# Reading a Nanobody Interface on a CoxI Domain

The target is an XdhC- CoxI domain-containing protein from Clostridia, and the chain used here may be just one domain of it. The binder is a nanobody of 124 residues.

Target sequence: MTAEIIQTILDALRNRRKVALVTLCSTDGSTPRKAGAKMLVFPEGNIMGTIGGGSLEYQAIQKALTVLDTGQAVYCTCNLDDLGMVCGGRGTVYIECFGGEI

Starting nanobody: QVQLVESGGGLVQPGGSLRLSCAASGFTLSYVVFGWFRQDPGKEREFVAALFVDIGHTAYADSVKGRFTISRDNAKNTLYLQMNNPKPEDTAVYYCARWELGTSGPLDSEDYYWGQGTQVTVSS

Folding the sequences together gives this model.
Amino acid sequence: MTAEIIQTILDALRNRRKVALVTLCSTDGSTPRKAGAKMLVFPEGNIMGTIGGGSLEYQAIQKALTVLDTGQAVYCTCNLDDLGMVCGGRGTVYIECFGGEI
Amino acid sequence: QVQLVESGGGLVQPGGSLRLSCAASGFTLSYVVFGWFRQDPGKEREFVAALFVDIGHTAYADSVKGRFTISRDNAKNTLYLQMNNPKPEDTAVYYCARWELGTSGPLDSEDYYWGQGTQVTVSS
């Protein structure tokens, strides 16, 4: 996790703005992605950082948008496209909301 | 080339309503996100609402949730912001914007397309 991600979370807390932090907790199959990768998701759907791109990342972004709505952290498995093919594997992610109301 | 033209700004009384429009042209991207931002003089643009076209999701800033509604008329390629029960704090220049889901970086990125802005003033 870069200092830029940490600073951005701090700024969101100071400005009462919401941001979701996605952490890649584990991977399955042949994916080369490393556990511990982090990405911020903003309410407008843009990101900072990456958890590896592809279908896993887009699913995580969609989940993060829901977390920003509910405020409820989730621990979930993000999978491949609707064809069931493994393209970079599967990942378990933890998604939590920062900022907003104190 | 992408063009966004806002309209519908003006003076509105607290508790009233106003609908902003944004005519969009020239886009061909998948995972398109349309949105509204607003800006007070001397401050950074603030997110208001987004419509995630391909995934059917909408998002709102907490300060406007329940009062503002973003929508789109596909036939006219027009984005709307319905502003119900506006407050004096909603006074700002409102900008229509377009980007893609998962765009990296801050709001001043070249990946965001912006309109010229329309002034909304909520009277005291």

Every structure and every outcome below is computed; nobody has measured binding, so each verdict is a prediction. Residues are counted sequentially along each chain, not by an antibody numbering scheme.

The site on the target has two sides. One is a strand, F42 to I47, interrupted by a short loop at P43 and E44. The other is a helix that shows Y58, I61, Q62, L65 and D69. Between them they offer greasy side chains, exposed backbone and a few charges. The starting nanobody has no reliably modelled placement on this surface, so its own contacts can't be described. In what follows, "the parent" is the best design so far, and each candidate is compared with it.

## CDR2 and the far end of the helix

The first candidate makes two replacements, H to R at position 57 in CDR2 and G to A at position 105 in CDR3. It is predicted to bind the target more tightly than the starting design, and it becomes the parent. A placement can now be modelled with confidence. R57 lies against the target's L65, hydrogen-bonds to T66 and to the backbone of L65, and forms a salt bridge with D69. A105 pairs backbone to backbone with I47. A positive side chain beside the acidic D69 is a likely help, but the two changes arrive together and can't be credited separately.

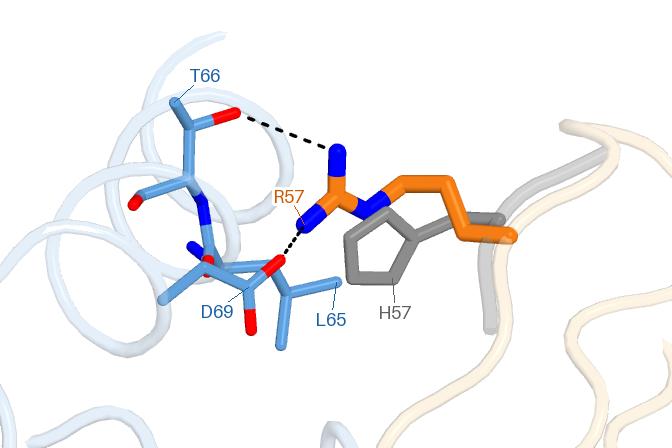
H to R at position 57, with the old side chain in gray, the new one in orange and the target's L65, T66 and D69 in blue. Here and below, any dashes link polar atoms that lie close in one sampled model; the description keeps to bonds found in a majority of the models.

Next, R to Y at position 57. Predicted affinity versus the parent is similar, so the parent stays. Y57 still packs on L65 and hydrogen-bonds to its backbone, and it also rests against D69, but the salt bridge and the bond to T66 are gone. Elsewhere, A105 gains contact with F42 and L107 with N46, while framework residue F47 lets go of P43 and E44, and F52 of G45. Tyrosine's ring and its polar hydroxyl probably make up for much of the lost charge pairing.

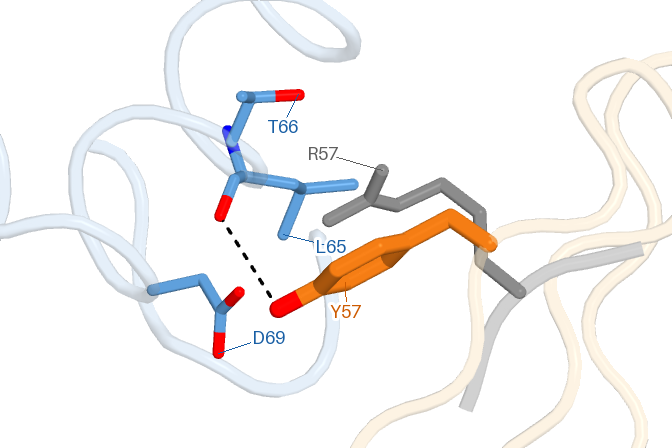
R to Y at position 57, beside the target's L65, T66 and D69.

Introduced into the parent, L to G at position 29 in CDR1 is predicted to produce a gain in binding, and it is carried forward. Neither the old leucine nor the new glycine has a steady contact with the target. The contacts therefore don't explain the result. Any benefit presumably comes indirectly, through the nanobody itself.

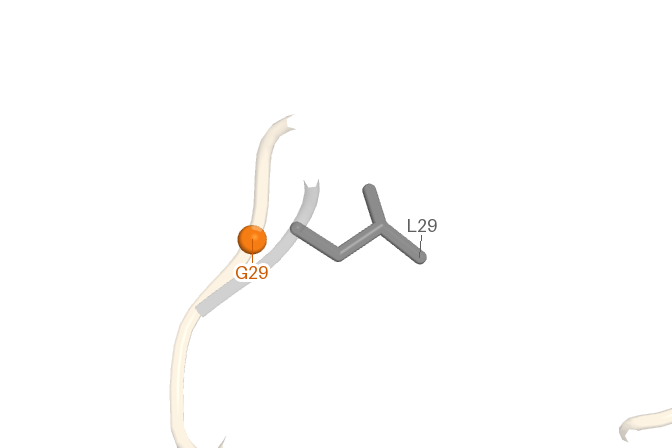
L to G at position 29, with no target residue close enough to be drawn.

## CDR3 over the helix, CDR2 beside it

E to Y at position 100 and L to A at position 101, both in CDR3: predicted binding is down versus the parent, which is kept. E100 only grazed the target's G45, and Y100 finds no steady partner. L101 packed on G45, Y58 and I61, whereas A101 reaches only Y58. Alanine's smaller side chain probably leaves the greasy patch less well covered, though the pair can't be separated.

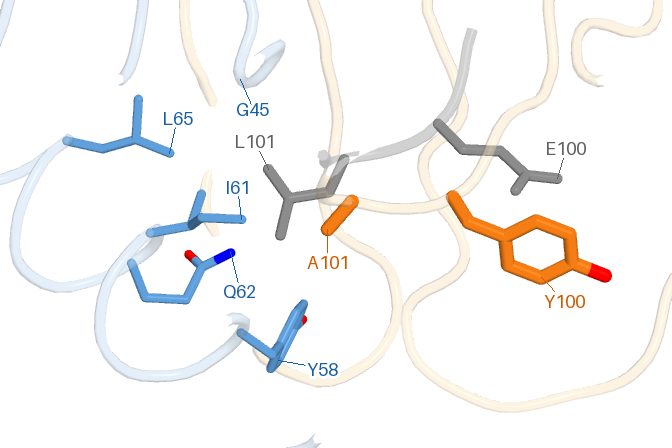
E to Y at position 100 and L to A at position 101, near the target's G45, Y58, I61, Q62 and L65.

I'd call F to Y at position 52 with I to V at position 55, both in CDR2, a heavy loser for binding the target, as far as prediction goes. The parent stands. In it, F52 packs on E44, G45 and L65, and I55 packs on Q62. With both replaced, no placement can be trusted, so there are no new contacts to compare. One possible reason is that tyrosine brings a polar hydroxyl to a spot where phenylalanine was purely greasy, but this pair doesn't show which change matters.

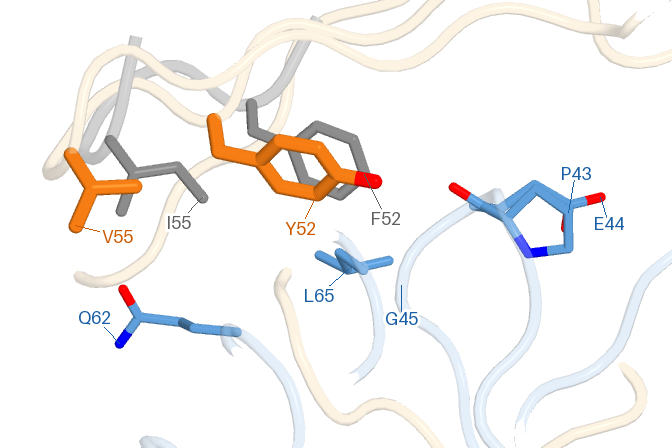
F to Y at position 52 and I to V at position 55, near the target's P43, E44, G45, Q62 and L65.

Provided R to I at position 57 and L to N at position 107 are present, the binder's hold on the target is predicted to loosen severely, and the parent is retained. There, R57 packs on L65, bonds to T66 and pairs with D69, while L107 just brushes E44 and N46. The model can't settle on a pose for the variant. Isoleucine can neither carry a charge nor hydrogen-bond through its side chain, which may be costly next to D69 and T66, but the change at 107 could also contribute.

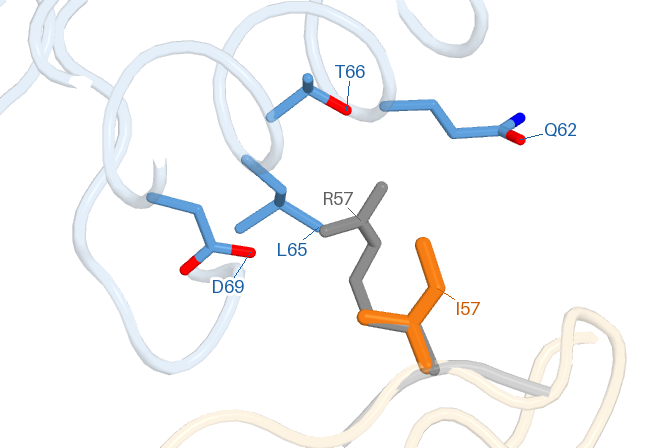
R to I at position 57, laid onto the parent's pose, with the target's L65, T66 and D69 alongside Q62.

Y to D at position 31 in CDR1, joined by L to T at position 101 in CDR3, gives a candidate predicted to bind the target far more loosely; it is not carried forward. This time a pose survives. D31 swaps the tyrosine's packing on Y58 for a hydrogen bond to it, and T101 makes only glancing contact with G45, I61 and Q62. R57 trades its bond to T66 for one to the backbone of P43, where A59 now packs as well. Those gains evidently don't compensate. Losing greasy surface over Y58 and I61 is a plausible cause, shared between the two changes.

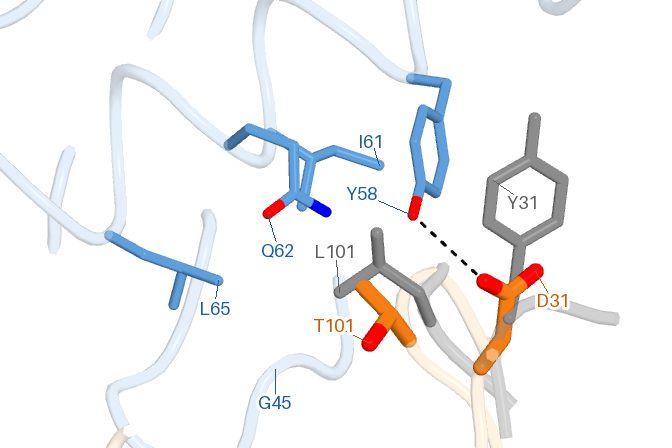
Y to D at position 31 and L to T at position 101, near the target's G45, Y58, I61, Q62 and L65.

F to Y at position 52 now comes alone. Predicted affinity versus the parent is far lower, and the parent holds its place. The phenylalanine's packing on E44, G45 and L65 has no dependable replacement, because no pose is confidently modelled. As a single change, this shows that the replacement at 52 is damaging by itself. The extra hydroxyl is all that tyrosine adds, so its polarity or its bulk is the likely problem.

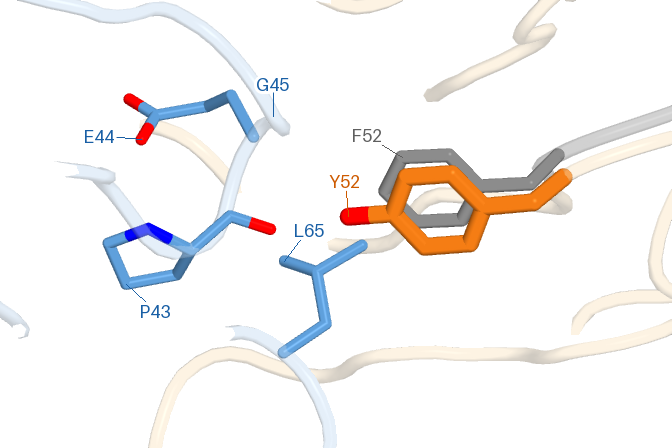
F to Y at position 52, beside the target's P43, E44, G45 and L65.

Introduced into the parent, A to N at position 59, near the end of CDR2, is predicted to produce no net change in binding, and the parent carries on without it. A59 grazes P43, while N59 hydrogen-bonds to that residue's backbone. The polar side chain gains a partner, yet one extra bond at this spot seems to add little overall.

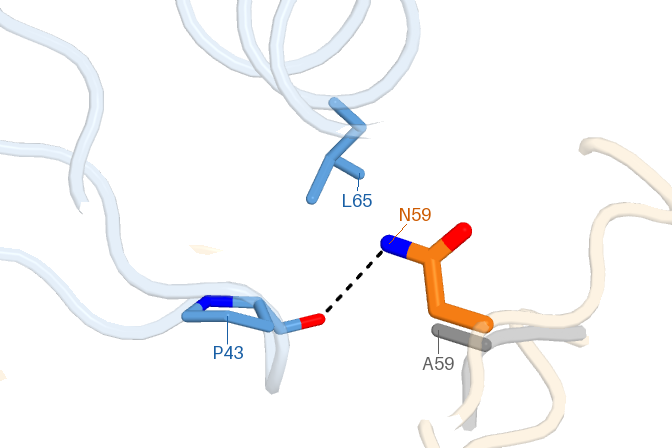
A to N at position 59, beside the target's P43 and L65.

R to G at position 57, again a single change: predicted binding is sharply down versus the parent, which remains in place. The arginine's packing on L65, its bond to T66 and its salt bridge with D69 all depend on a side chain that glycine lacks. No trustworthy pose remains. The likeliest reading is that this position needs a side chain long enough to reach the helix.

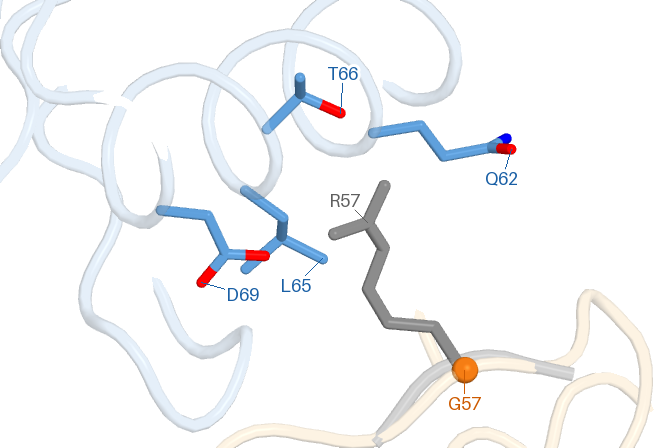
R to G at position 57, laid onto the parent's pose, with the target's L65, T66 and D69 alongside Q62.

## CDR3 along the strand

I'd call G to S at position 102 a decided loser for binding the target, on the model's evidence, and the parent is unchanged. G102 sits in CDR3 and pairs backbone to backbone with the target's G45. With serine there, the placement is no longer reliable. Serine is small, so the inference is that this close approach leaves little room for any side chain.

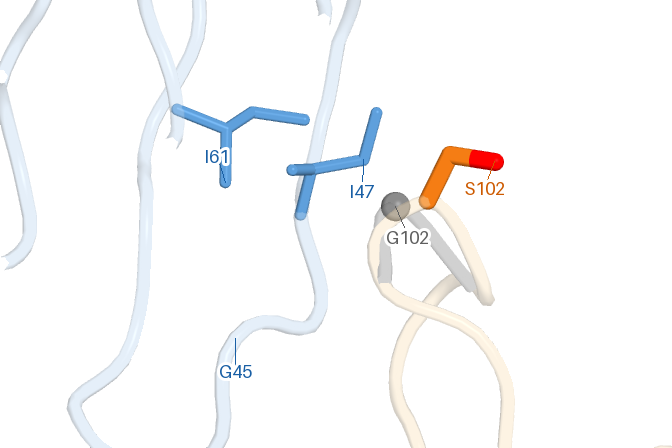
G to S at position 102, near the target's G45, I47 and I61.

Provided I to V at position 55 and G to M at position 102 are present, the binder's hold on the target is expected to loosen drastically, so the parent stays. I55's packing on Q62 and G102's backbone bond to G45 both belong to a pose that can't be recovered with confidence. Methionine is far bulkier than glycine, which fits the serine result, but the share due to I55 remains unknown.

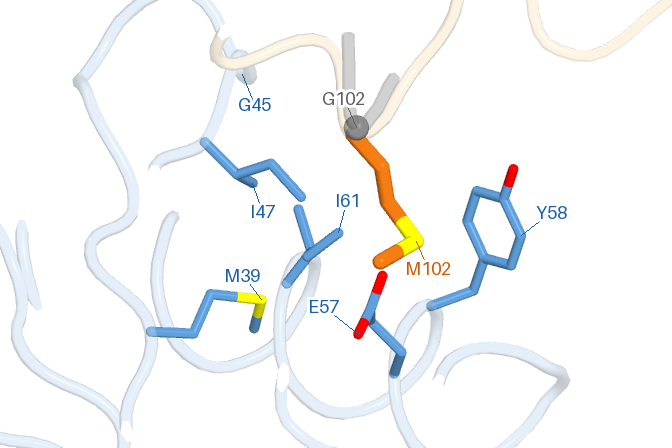
G to M at position 102, laid onto the parent's pose, near the target's G45, I47, Y58 and I61.

W to N at position 99 and Y to H at position 112, both in CDR3, give a candidate predicted to bind the target far more loosely. The parent goes forward instead. In it, W99 packs on E44 and hydrogen-bonds to that residue's backbone, while Y112 hydrogen-bonds to N46. The variant has no convincing pose. Asparagine is much smaller than tryptophan and has no aromatic ring, so lost packing is a reasonable suspicion, though histidine at 112 may share the blame.

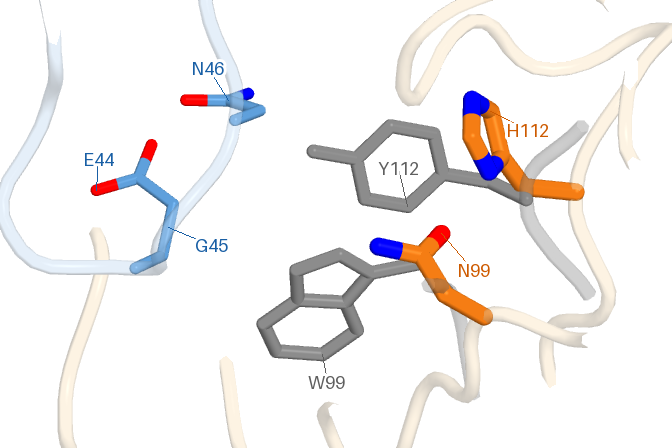
W to N at position 99 and Y to H at position 112, laid onto the parent's pose, near the target's E44, G45 and N46.

G to L at position 102 comes with S to A at position 104. Predicted affinity versus the parent is far lower, and the parent is kept. The backbone bond between G102 and G45 is again part of a pose that can't be reproduced reliably, as is the light touch of S104 on I47. Leucine's bulk at 102 is the more likely culprit, given what serine does there alone, but alanine at 104 isn't cleared.

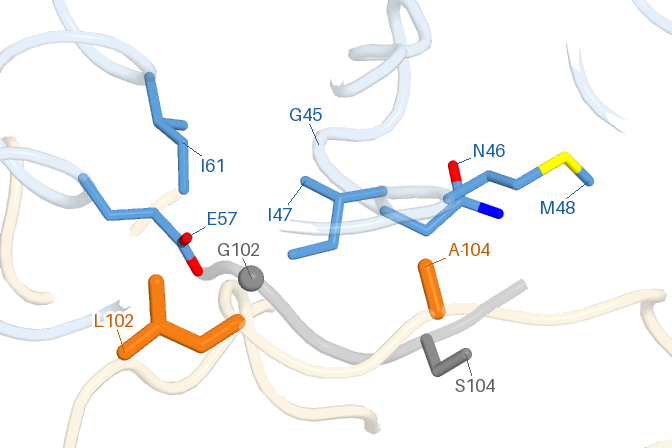
G to L at position 102 and S to A at position 104, near the target's G45, N46, I47 and I61.

## CDR1 over Y58, and the edges of the site

Introduced into the parent, Y to F at position 31 in CDR1 is predicted to produce a loss in binding, and it is dropped. Both the tyrosine and the phenylalanine pack on the target's Y58, so the contacts don't account for the drop. The only chemical difference is the missing hydroxyl, which hints that some polarity is useful here.

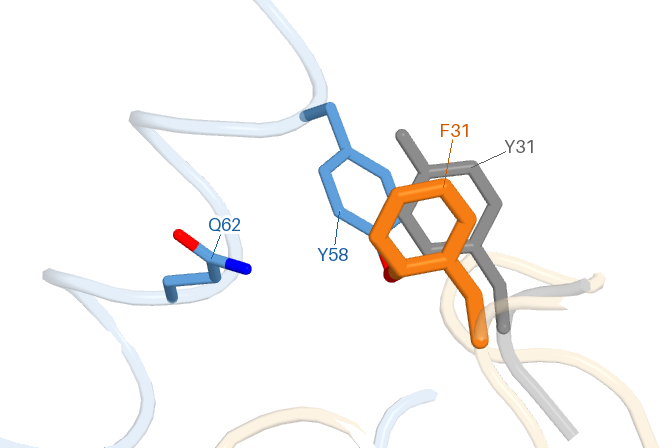
Y to F at position 31, beside the target's Y58 and Q62.

Y to R at position 31 and L to I at position 101: predicted binding is up versus the parent, and this candidate takes its place. R31 still packs on Y58. I101 keeps Y58 and I61 but gives up G45, and R57 loses its bond to T66. The contact list is shorter, so it doesn't explain the gain. A positive charge against an aromatic ring is often favorable, which may help at 31, but the two changes haven't been tested apart.

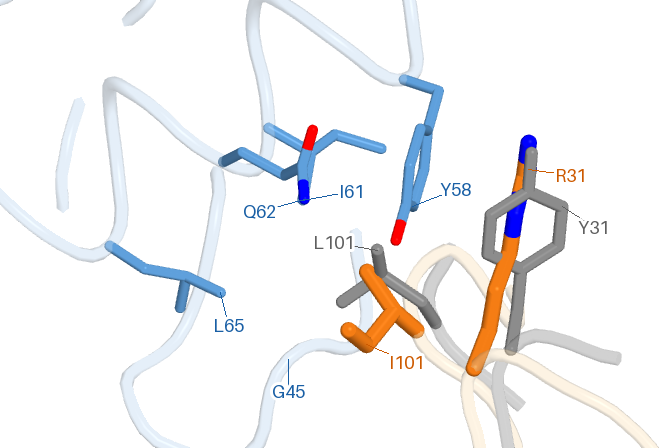
Y to R at position 31 and L to I at position 101, near the target's G45, Y58, I61, Q62 and L65.

I'd call S to P at position 104 a winner for binding the target, in prediction at least, and it becomes the new parent. S104 only skimmed I47, and P104 does little more, touching I47 and N46 lightly. Meanwhile the binder's K65 no longer sits close to the target's K18, which removes a pairing of like charges. That may help slightly, but such small differences leave most of the gain unexplained.

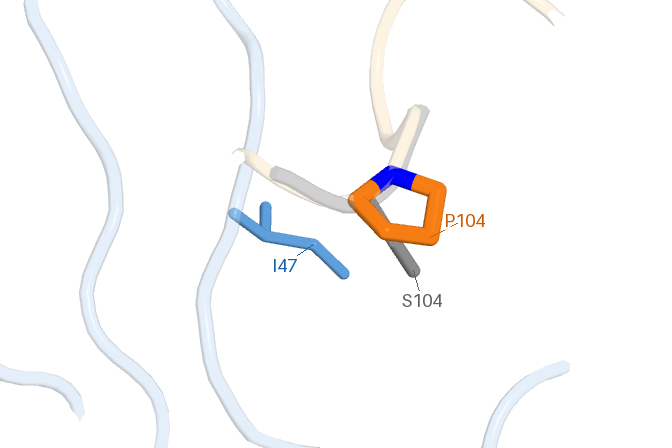
S to P at position 104, beside the target's I47.

Provided G to Y at position 102 and T to N at position 103 are present, the binder's hold on the target is predicted to loosen very badly, and the parent is not replaced. In the parent, these neighbors make backbone bonds to G45 and I47. No firm pose is modelled for the variant. A large ring where glycine sat probably crowds the strand, while the effect of asparagine at 103 can't be read separately.

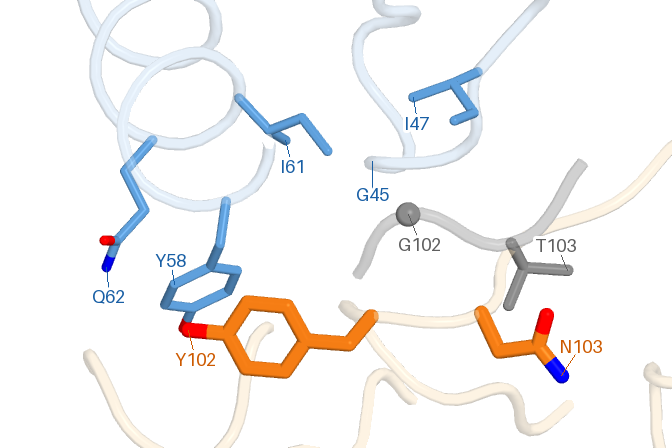
G to Y at position 102 and T to N at position 103, laid onto the parent's pose, near the target's G45, I47, Y58 and I61.

With R to N at position 31 and V to D at position 32, both in CDR1, the candidate is predicted to bind the target far more loosely, and the parent is kept. R31 packs on Y58, while V32 has no steady contact with the target. The variant's pose can't be trusted. Asparagine is shorter than arginine and uncharged, and aspartate puts a negative charge where valine was greasy. Either could be responsible.

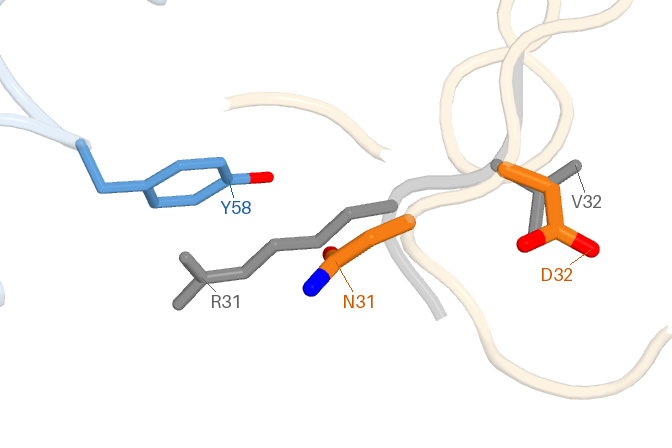
R to N at position 31 and V to D at position 32, laid onto the parent's pose, beside the target's Y58.

## What this target wants from a binder

The best design is therefore the parent that gained proline at position 104. It is predicted to bind far better than the starting nanobody, and its interface is modelled with confidence.

Final nanobody: QVQLVESGGGLVQPGGSLRLSCAASGFTGSRVVFGWFRQDPGKEREFVAALFVDIGRTAYADSVKGRFTISRDNAKNTLYLQMNNPKPEDTAVYYCARWEIGTPAPLDSEDYYWGQGTQVTVSS

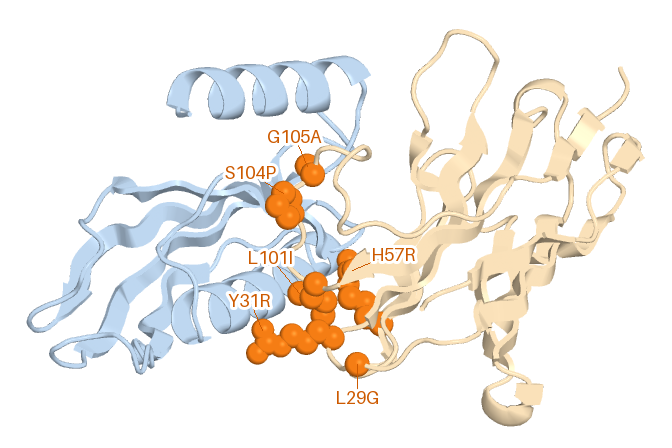
The whole final complex, with the target in pale blue, the binder in pale orange and the side chains that differ from the start as orange spheres.

The predictions favor a binder that holds both sides of the site. Toward the helix, position 57 wants a side chain with reach and a polar end. In the final design, arginine packs on L65, pairs with D69 and bonds to the backbone of P43. Tyrosine did about as well in an earlier parent, glycine failed alone, and isoleucine failed in company. Position 52 wants phenylalanine against E44, G45 and L65, since adding just a hydroxyl was enough to spoil the prediction.

Position 101 favors a branched, greasy side chain over Y58 and I61. Leucine and isoleucine both appear in good designs, while alanine and threonine appear in weaker ones, always with a second change. At position 31, arginine over Y58 is the best choice seen, though it arrived together with isoleucine at 101. Phenylalanine alone was worse, and aspartate and asparagine did badly in pairs.

Along the strand, position 102 should stay glycine. Serine alone was ruinous, and every bulkier choice failed too, though each of those had a partner. This keeps the backbone close to G45, while T103 and A105 make backbone bonds to I47. W99 at E44 and Y112 at N46 are worth keeping, although they were only ever replaced together. Position 59 looks tolerant, with alanine and asparagine about equal.

Glycine at 29 and proline at 104 are both favored as single changes, with little in the contacts to say why. They are a reminder that a contact list doesn't capture everything behind a predicted gain. What to avoid is clearer: side chains at 102, a polar group at 52, and the loss of reach at 57.